# A nanobody against a bacterial putative oxidoreductase

The target was a putative bacterial oxidoreductase, possibly just one domain of it. The site comprised a helix, the adjoining loop and strand, and part of a second helix.

Target sequence: MSQPLSFVVLGATGGIGSELCRRLAAKGARLTIGGRNESKLAELAAELRAHAYVVDATQGDQVDRLFDEAIRVNGVIHGVAHCVGSLLLKPAHLTSDAEWSATLETNLTSAFFTVRAAARTMMRLGDL

Starting nanobody: EVQLVESGGGLVQAGGSLRLSCVASGITLGNGMMAWYRQPPGNERDWVATIGPNVKVYADSVKGRFTVSRDNAKNTLYLQMNSLEPEDTATYYCWDNPNDIWGQGTLVTVSS

Co-folded model of the target and the binder:
């Protein structure tokens, strides 16, 4: 490869996501990062000179756009990290339907959207 | 054909002010992240400020003195630099994050 490895990282502004981004950048990787916290994302993108997009990973079209932008800028994606998640620390009998649904969206549905976008992108590149 | 061109640099006395401009051509700037960096003589390029759709963030060394802004109607990013010090002497570059495009820089010299 004549160019650096290209990674997409969702949840990049969280503790795990940001540390992963720093480690990948230190190894020379080209990063496309997505996260919900715009200020933290802007700081991380400036630190790492990463391409950055504010993304709500529970919205499939936003995830798709992030992958499209990664391809537009880098031509290829070599790896994907999904660092999106949250904890709901609440007794079951006090948890509302809405709280449960939001937990599933953040922790499960977002992961599916990431896997789906990665699969679709790799099929367009003809590598799978 | 896509270019970022910085202007507004020059010689200024310590305590003075300058406004830098970065004009885009070949693309229409949106609300994507854009940034200013500077490279002091003989040193590495340092981050100065970033503007996003809803935020402005600054390096600690310039916070309170510099303001980043943009005017999408004029396709231009700005850096207002106040209370300039000799340590602010550098070539200033703008960066368009979504397209990974850098300008060629404008020199700012702050004399004591």

Numbering runs sequentially along each chain, rather than by an antibody scheme. All structures and outcomes were computed, not measured, with each effect judged by comparing predicted interfaces.

Initially, the nanobody's CDR1, CDR2 and framework lay along the target's E38–E47 helix. CDR3 met the target's R49–A52 stretch, R72 and R30. Each round modified the working design, the best one so far.

## Round 1: P53E + D100N

P53E + D100N was predicted to be beneficial and became the working design. In CDR2, position 53 traded packing on target E38 for a backbone hydrogen bond, while binder N54 lost a hydrogen bond to E38. In CDR3, N100 stayed against target H51 but gave up aspartate's salt bridge to R30. These contacts did not clearly explain the gain.

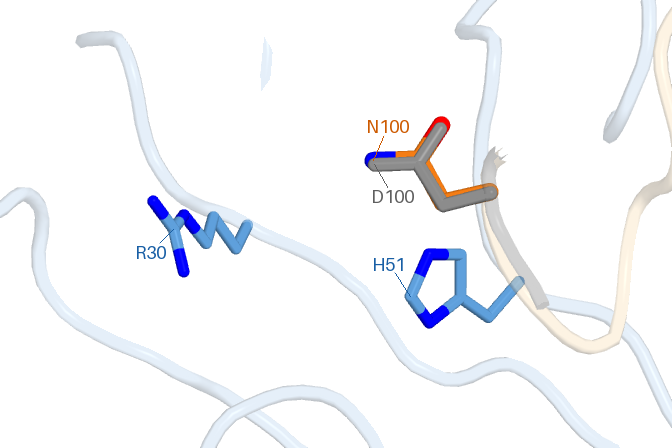
D100N near target R30 and H51, with the old side chain gray, the new one orange and target residues blue. The close-ups each come from a single predicted structure, whose polar contacts are dashed; some don't hold up in repeat predictions, and the text doesn't count them.

## Round 2: N54Y + V57R

The prediction for N54Y + V57R, both in CDR2, was strongly deleterious. Tyrosine kept the backbone hydrogen bond to target E38. Arginine replaced valine's packing on target S39 and E43 with a hydrogen bond and a salt bridge, respectively. Such exposed polar contacts compete with water, and may not have repaid the lost packing.

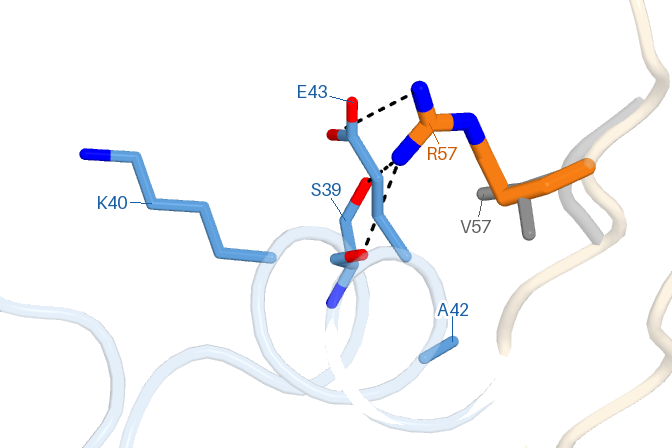
V57R beside target S39, K40, A42 and E43.

## Round 3: G52T + P98D

G52T + P98D was also predicted to be strongly deleterious. Glycine in CDR2 had only grazed target E38, whereas threonine packed and hydrogen-bonded there. D98 kept proline's backbone bond to target R72. However, binder W95 left target R49 and binder N97 lost its bond to target A50, suggesting that CDR3 had loosened.

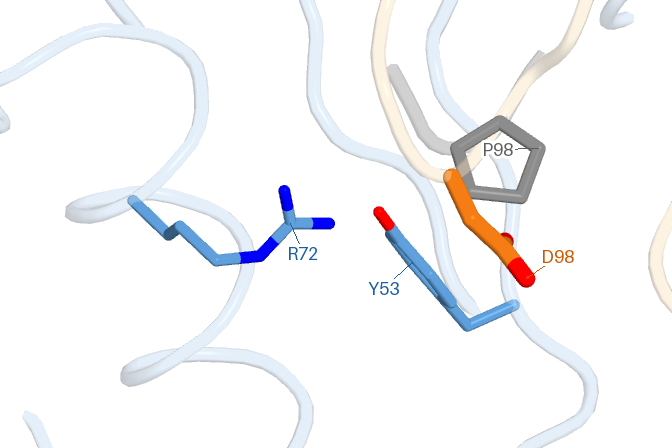
P98D beside target Y53 and R72.

## Round 4: M33L + E53Y

M33L + E53Y came out as deleterious in the prediction. Binder Y53 preserved the backbone bond to target E38. In CDR1, leucine retained methionine's contact with target A42 but not L41, perhaps because its branched side chain had less reach.

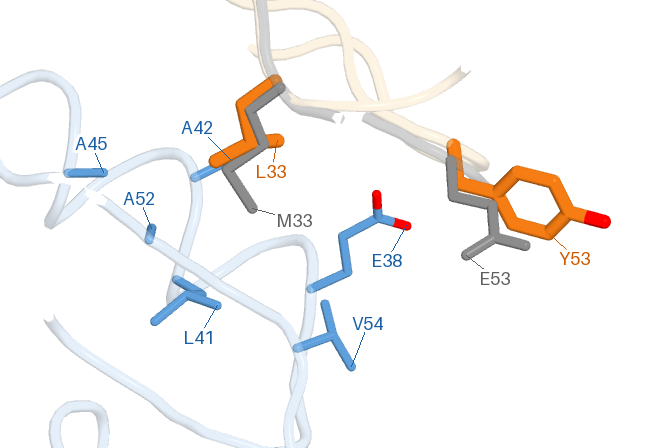
M33L + E53Y near target E38, L41 and A42.

## Round 5: G52I + P98F

For G52I + P98F, the predicted effect was strongly deleterious. The nanobody could not be placed reliably, so the new contacts were unknown. Isoleucine may have crowded target E38, or losing proline's rigidity may have unsettled CDR3 near target R72.

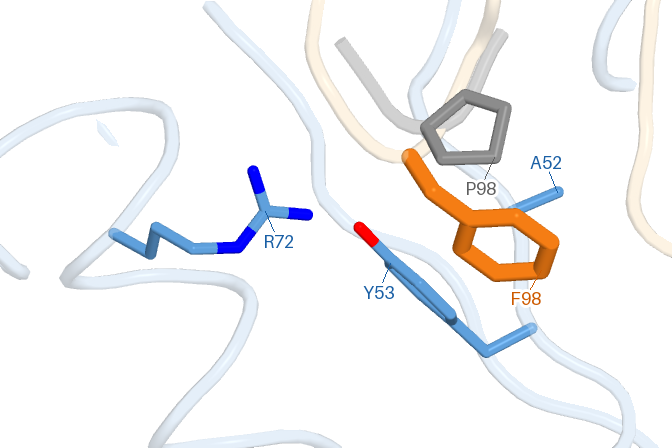
P98F near target A52, Y53 and R72.

## Round 6: V57L + N97Y

V57L + N97Y was predicted to be highly deleterious, leaving the binding arrangement uncertain. Binder V57 had rested on target S39 and E43. Binder N97 had packed on target H51 and hydrogen-bonded to the backbone of A50 and A52, a job suited to a compact amide that both donates and accepts hydrogen bonds.

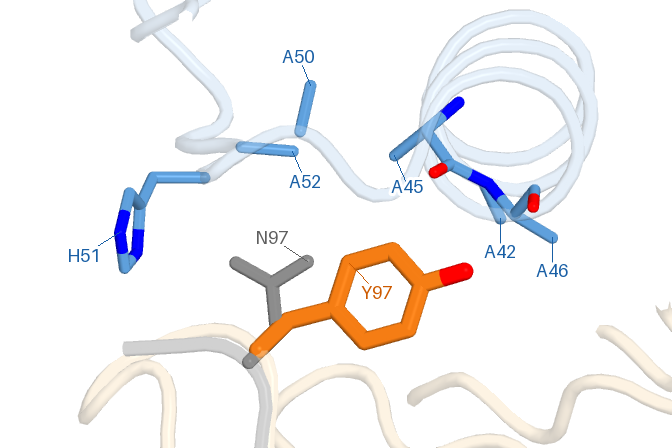
N97Y near target A50, H51 and A52.

## Round 7: G52F + N97E

A strongly deleterious prediction followed G52F + N97E, with no dependable placement. Phenylalanine added a ring where glycine had skimmed target E38. Glutamate's carboxylate, unlike asparagine's amide, could not donate a hydrogen bond to the target backbone. Either could have been responsible.

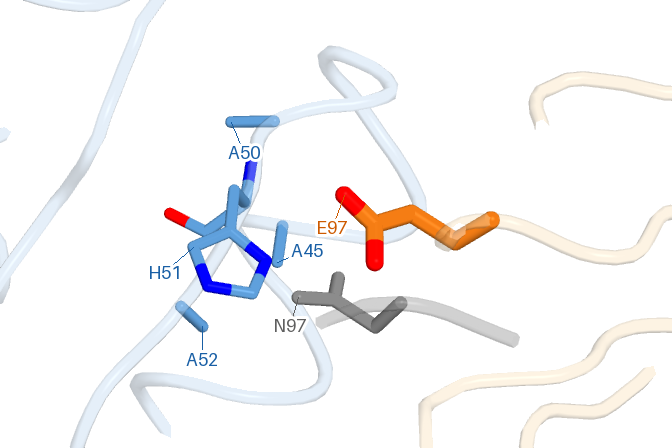
N97E near target A50, H51 and A52.

## Round 8: E53R + N100D

E53R + N100D was predicted to be roughly neutral and was not kept. Binder position 53 held its bond to target E38 despite the charge reversal, consistent with a contact made through backbone. D100 packed on target H51 as asparagine had, without recovering the R30 salt bridge.

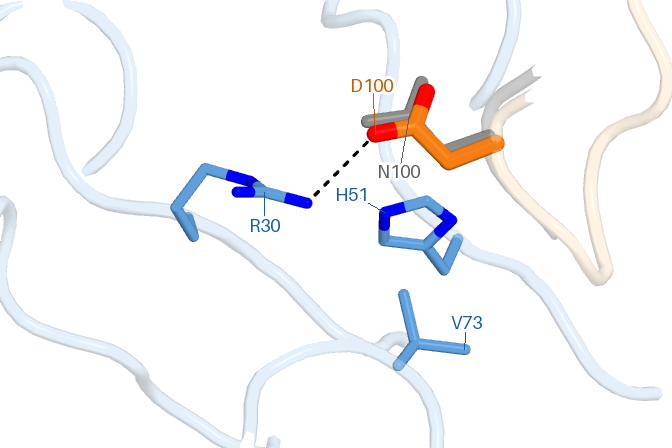
N100D near target R30, H51 and V73.

## Round 9: N97T + N100K

N97T + N100K, both in CDR3, was strongly deleterious by prediction, and no trustworthy complex emerged. Both asparagines had touched target H51. Threonine may have been too short to bridge the target backbone, while lysine introduced positive charge near target R30.

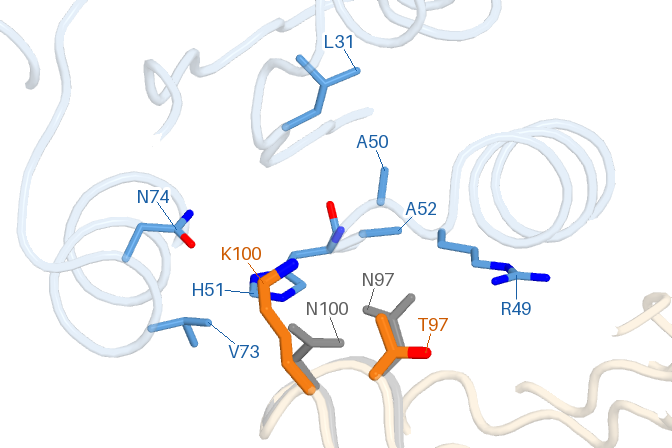
N97T + N100K laid onto the earlier design's pose, near target A50, H51 and A52.

## Round 10: G52A + N99R

The predicted effect of G52A + N99R was about neutral, so the working design stood. Alanine packed on target E38, where glycine had hardly reached. Arginine lost N99's hydrogen bond to target R72 and found no stable partner. That bond was perhaps dispensable, or alanine compensated.

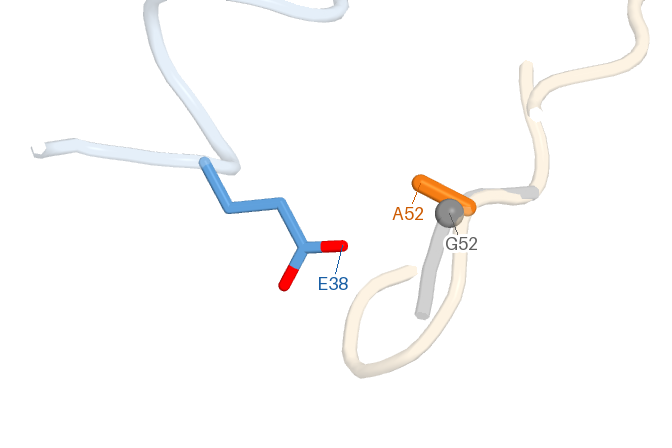
G52A beside target E38.

## Round 11: M33F + G52S

M33F + G52S was predicted to be beneficial, and both changes were carried forward. Phenylalanine extended methionine's packing on target L41 and A42 to E38, A52 and V54, spanning helix and strand. Serine added packing and a hydrogen bond at target E38, as did binder N54. Covering more nonpolar surface with the ring plausibly helped, though serine's share was not separated.

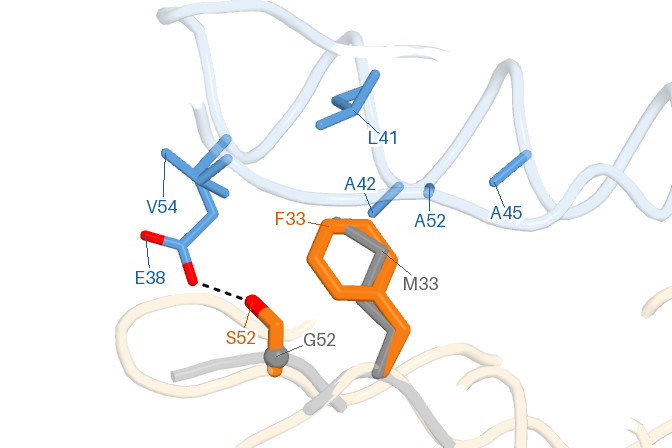
M33F + G52S among target E38, L41, A42, A52 and V54.

## Round 12: N54K + N97A

N54K + N97A drew a strongly deleterious prediction, without a credible docked arrangement. Lysine displaced an amide that had bonded to target E38. Alanine had no polar side chain to take over N97's bonds to target A50 and A52.

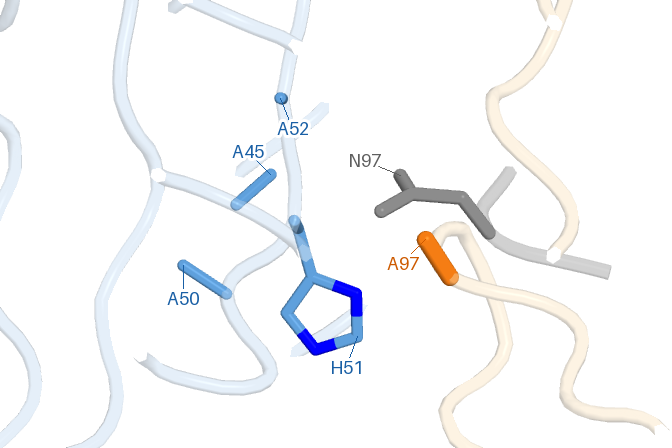
N97A near target A50, H51 and A52.

## Round 13: F33L + W95F

F33L + W95F was predicted to be severely deleterious, and the nanobody's position became uncertain. Both changes shrank packing residues: F33 had covered the patch around target L41, and W95 in CDR3 had lain against target R49. Reduced surface coverage was a plausible cause.

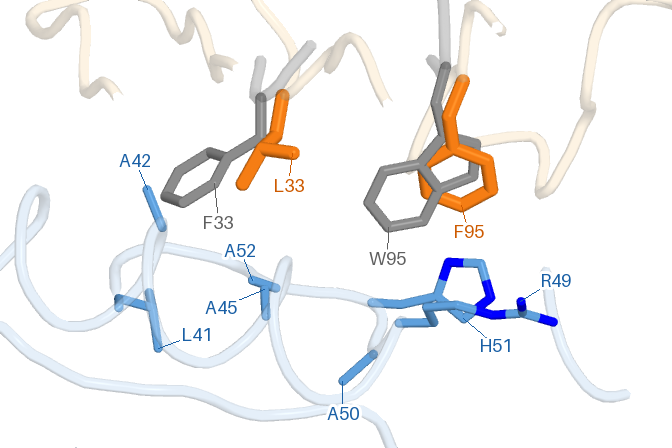
F33L + W95F near target L41, A42, A45 and R49.

## Round 14: F33Y + N97G

With F33Y + N97G, the prediction was strongly deleterious and the complex poorly defined. Tyrosine brought a hydroxyl to the largely nonpolar patch around target L41, while glycine removed the amide that had bonded to target A50 and A52. Tyrosine alone could not be judged.

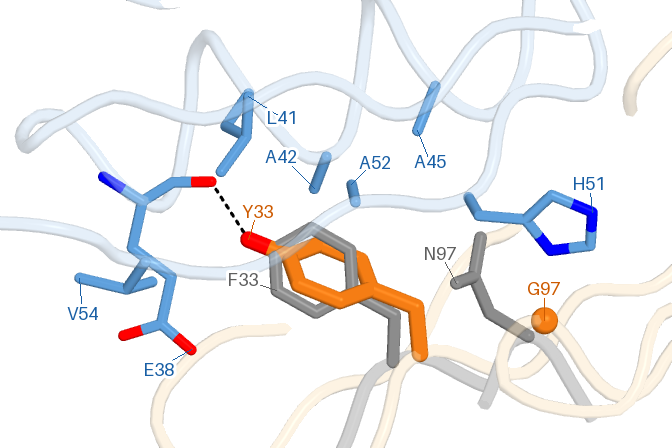
F33Y + N97G near target L41, A42, H51 and A52.

## Round 15: V57L + N97S

V57L + N97S was likewise predicted to be strongly deleterious, with no reliable orientation. Leucine enlarged the side chain facing target S39 and E43. Serine was polar, but probably too short to reproduce asparagine's bonds to the target backbone.

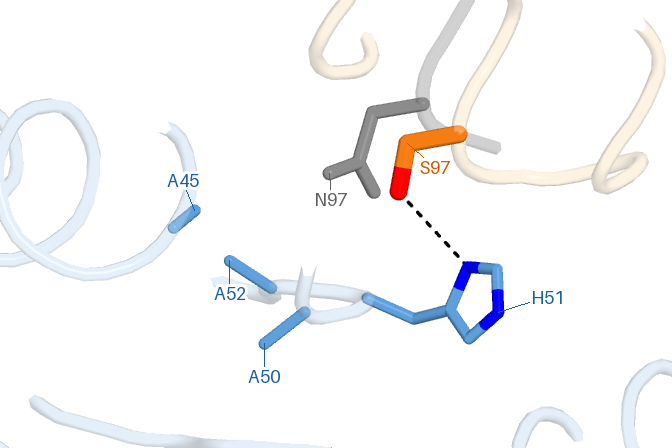
N97S near target A50, H51 and A52.

## Round 16: T50A + S52G

T50A + S52G, both in CDR2, was predicted to be beneficial and became the working design. Threonine's packing on target A42 dwindled to alanine's light touch on A42 and A46, and glycine gave up serine's bond to target E38. Meanwhile, binder W47, V55 and V57 gained packing on target E43, S39 and A42, respectively. Smaller side chains may have let the helix settle closer.

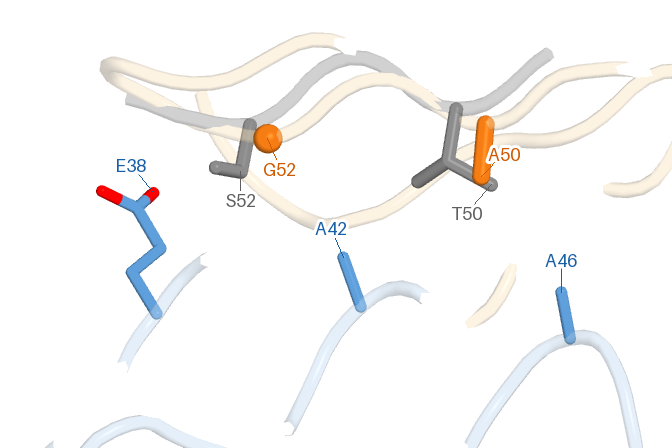
T50A + S52G near target E38, A42 and A46.

## Round 17: F33M + N97L

F33M + N97L was predicted to be strongly deleterious. Methionine touched target A42, A45 and A46, abandoning phenylalanine's contacts with E38, L41 and A52. Leucine still packed on target H51 but lost all of N97's hydrogen bonds, and binder P98 lost its bond to target R72. Asparagine's size without its polarity appeared insufficient, though the lost ring may also have mattered.

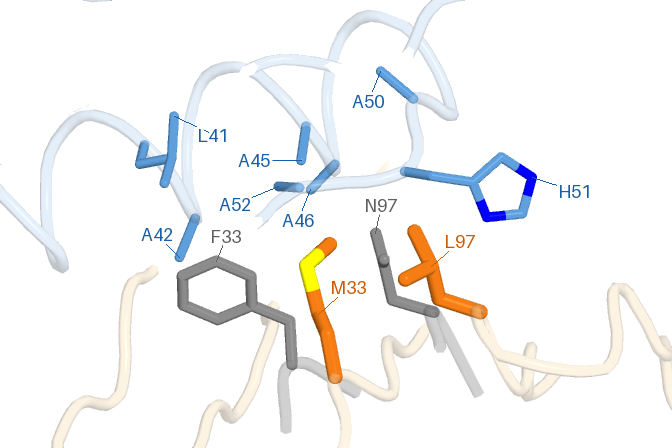
F33M + N97L near target L41, A42, A45, A46, H51 and A52.

## The final design

The best design came from round 16, carrying M33F + T50A + P53E + D100N. Its predicted interface was confident and far better than the starting one.

Final sequence: EVQLVESGGGLVQAGGSLRLSCVASGITLGNGFMAWYRQPPGNERDWVAAIGENVKVYADSVKGRFTVSRDNAKNTLYLQMNSLEPEDTATYYCWDNPNNIWGQGTLVTVSS

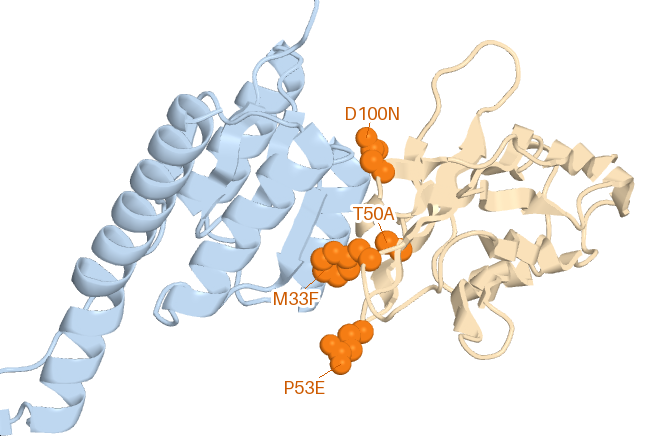
The final complex, with the target pale blue, the binder pale orange and side chains that differ from the start as orange spheres.

## What this target wants from a binder

The predictions favored phenylalanine at binder position 33, covering target E38, L41, A42 and A52, and asparagine at 97, bonding along target A50–A52. Every replacement of N97 fared far worse, although each came with a second change.

Along the target helix, the predictions favored small residues at binder positions 50 and 52, with W47, V55 and V57 supplying packing. Binder Y37, R45, W95 and W102 met target A46 or R49, and P98 bonded to target R72. Binder positions 53 and 54 held target E38 through backbone, and charge at 53 and 100 seemed to matter little when they changed together.

The predictions argued against pairs that replaced N97 or P98, put bulk at 52 or 57, or gave up the ring at 33. An added salt bridge or hydrogen bond did not by itself signal a better predicted interface.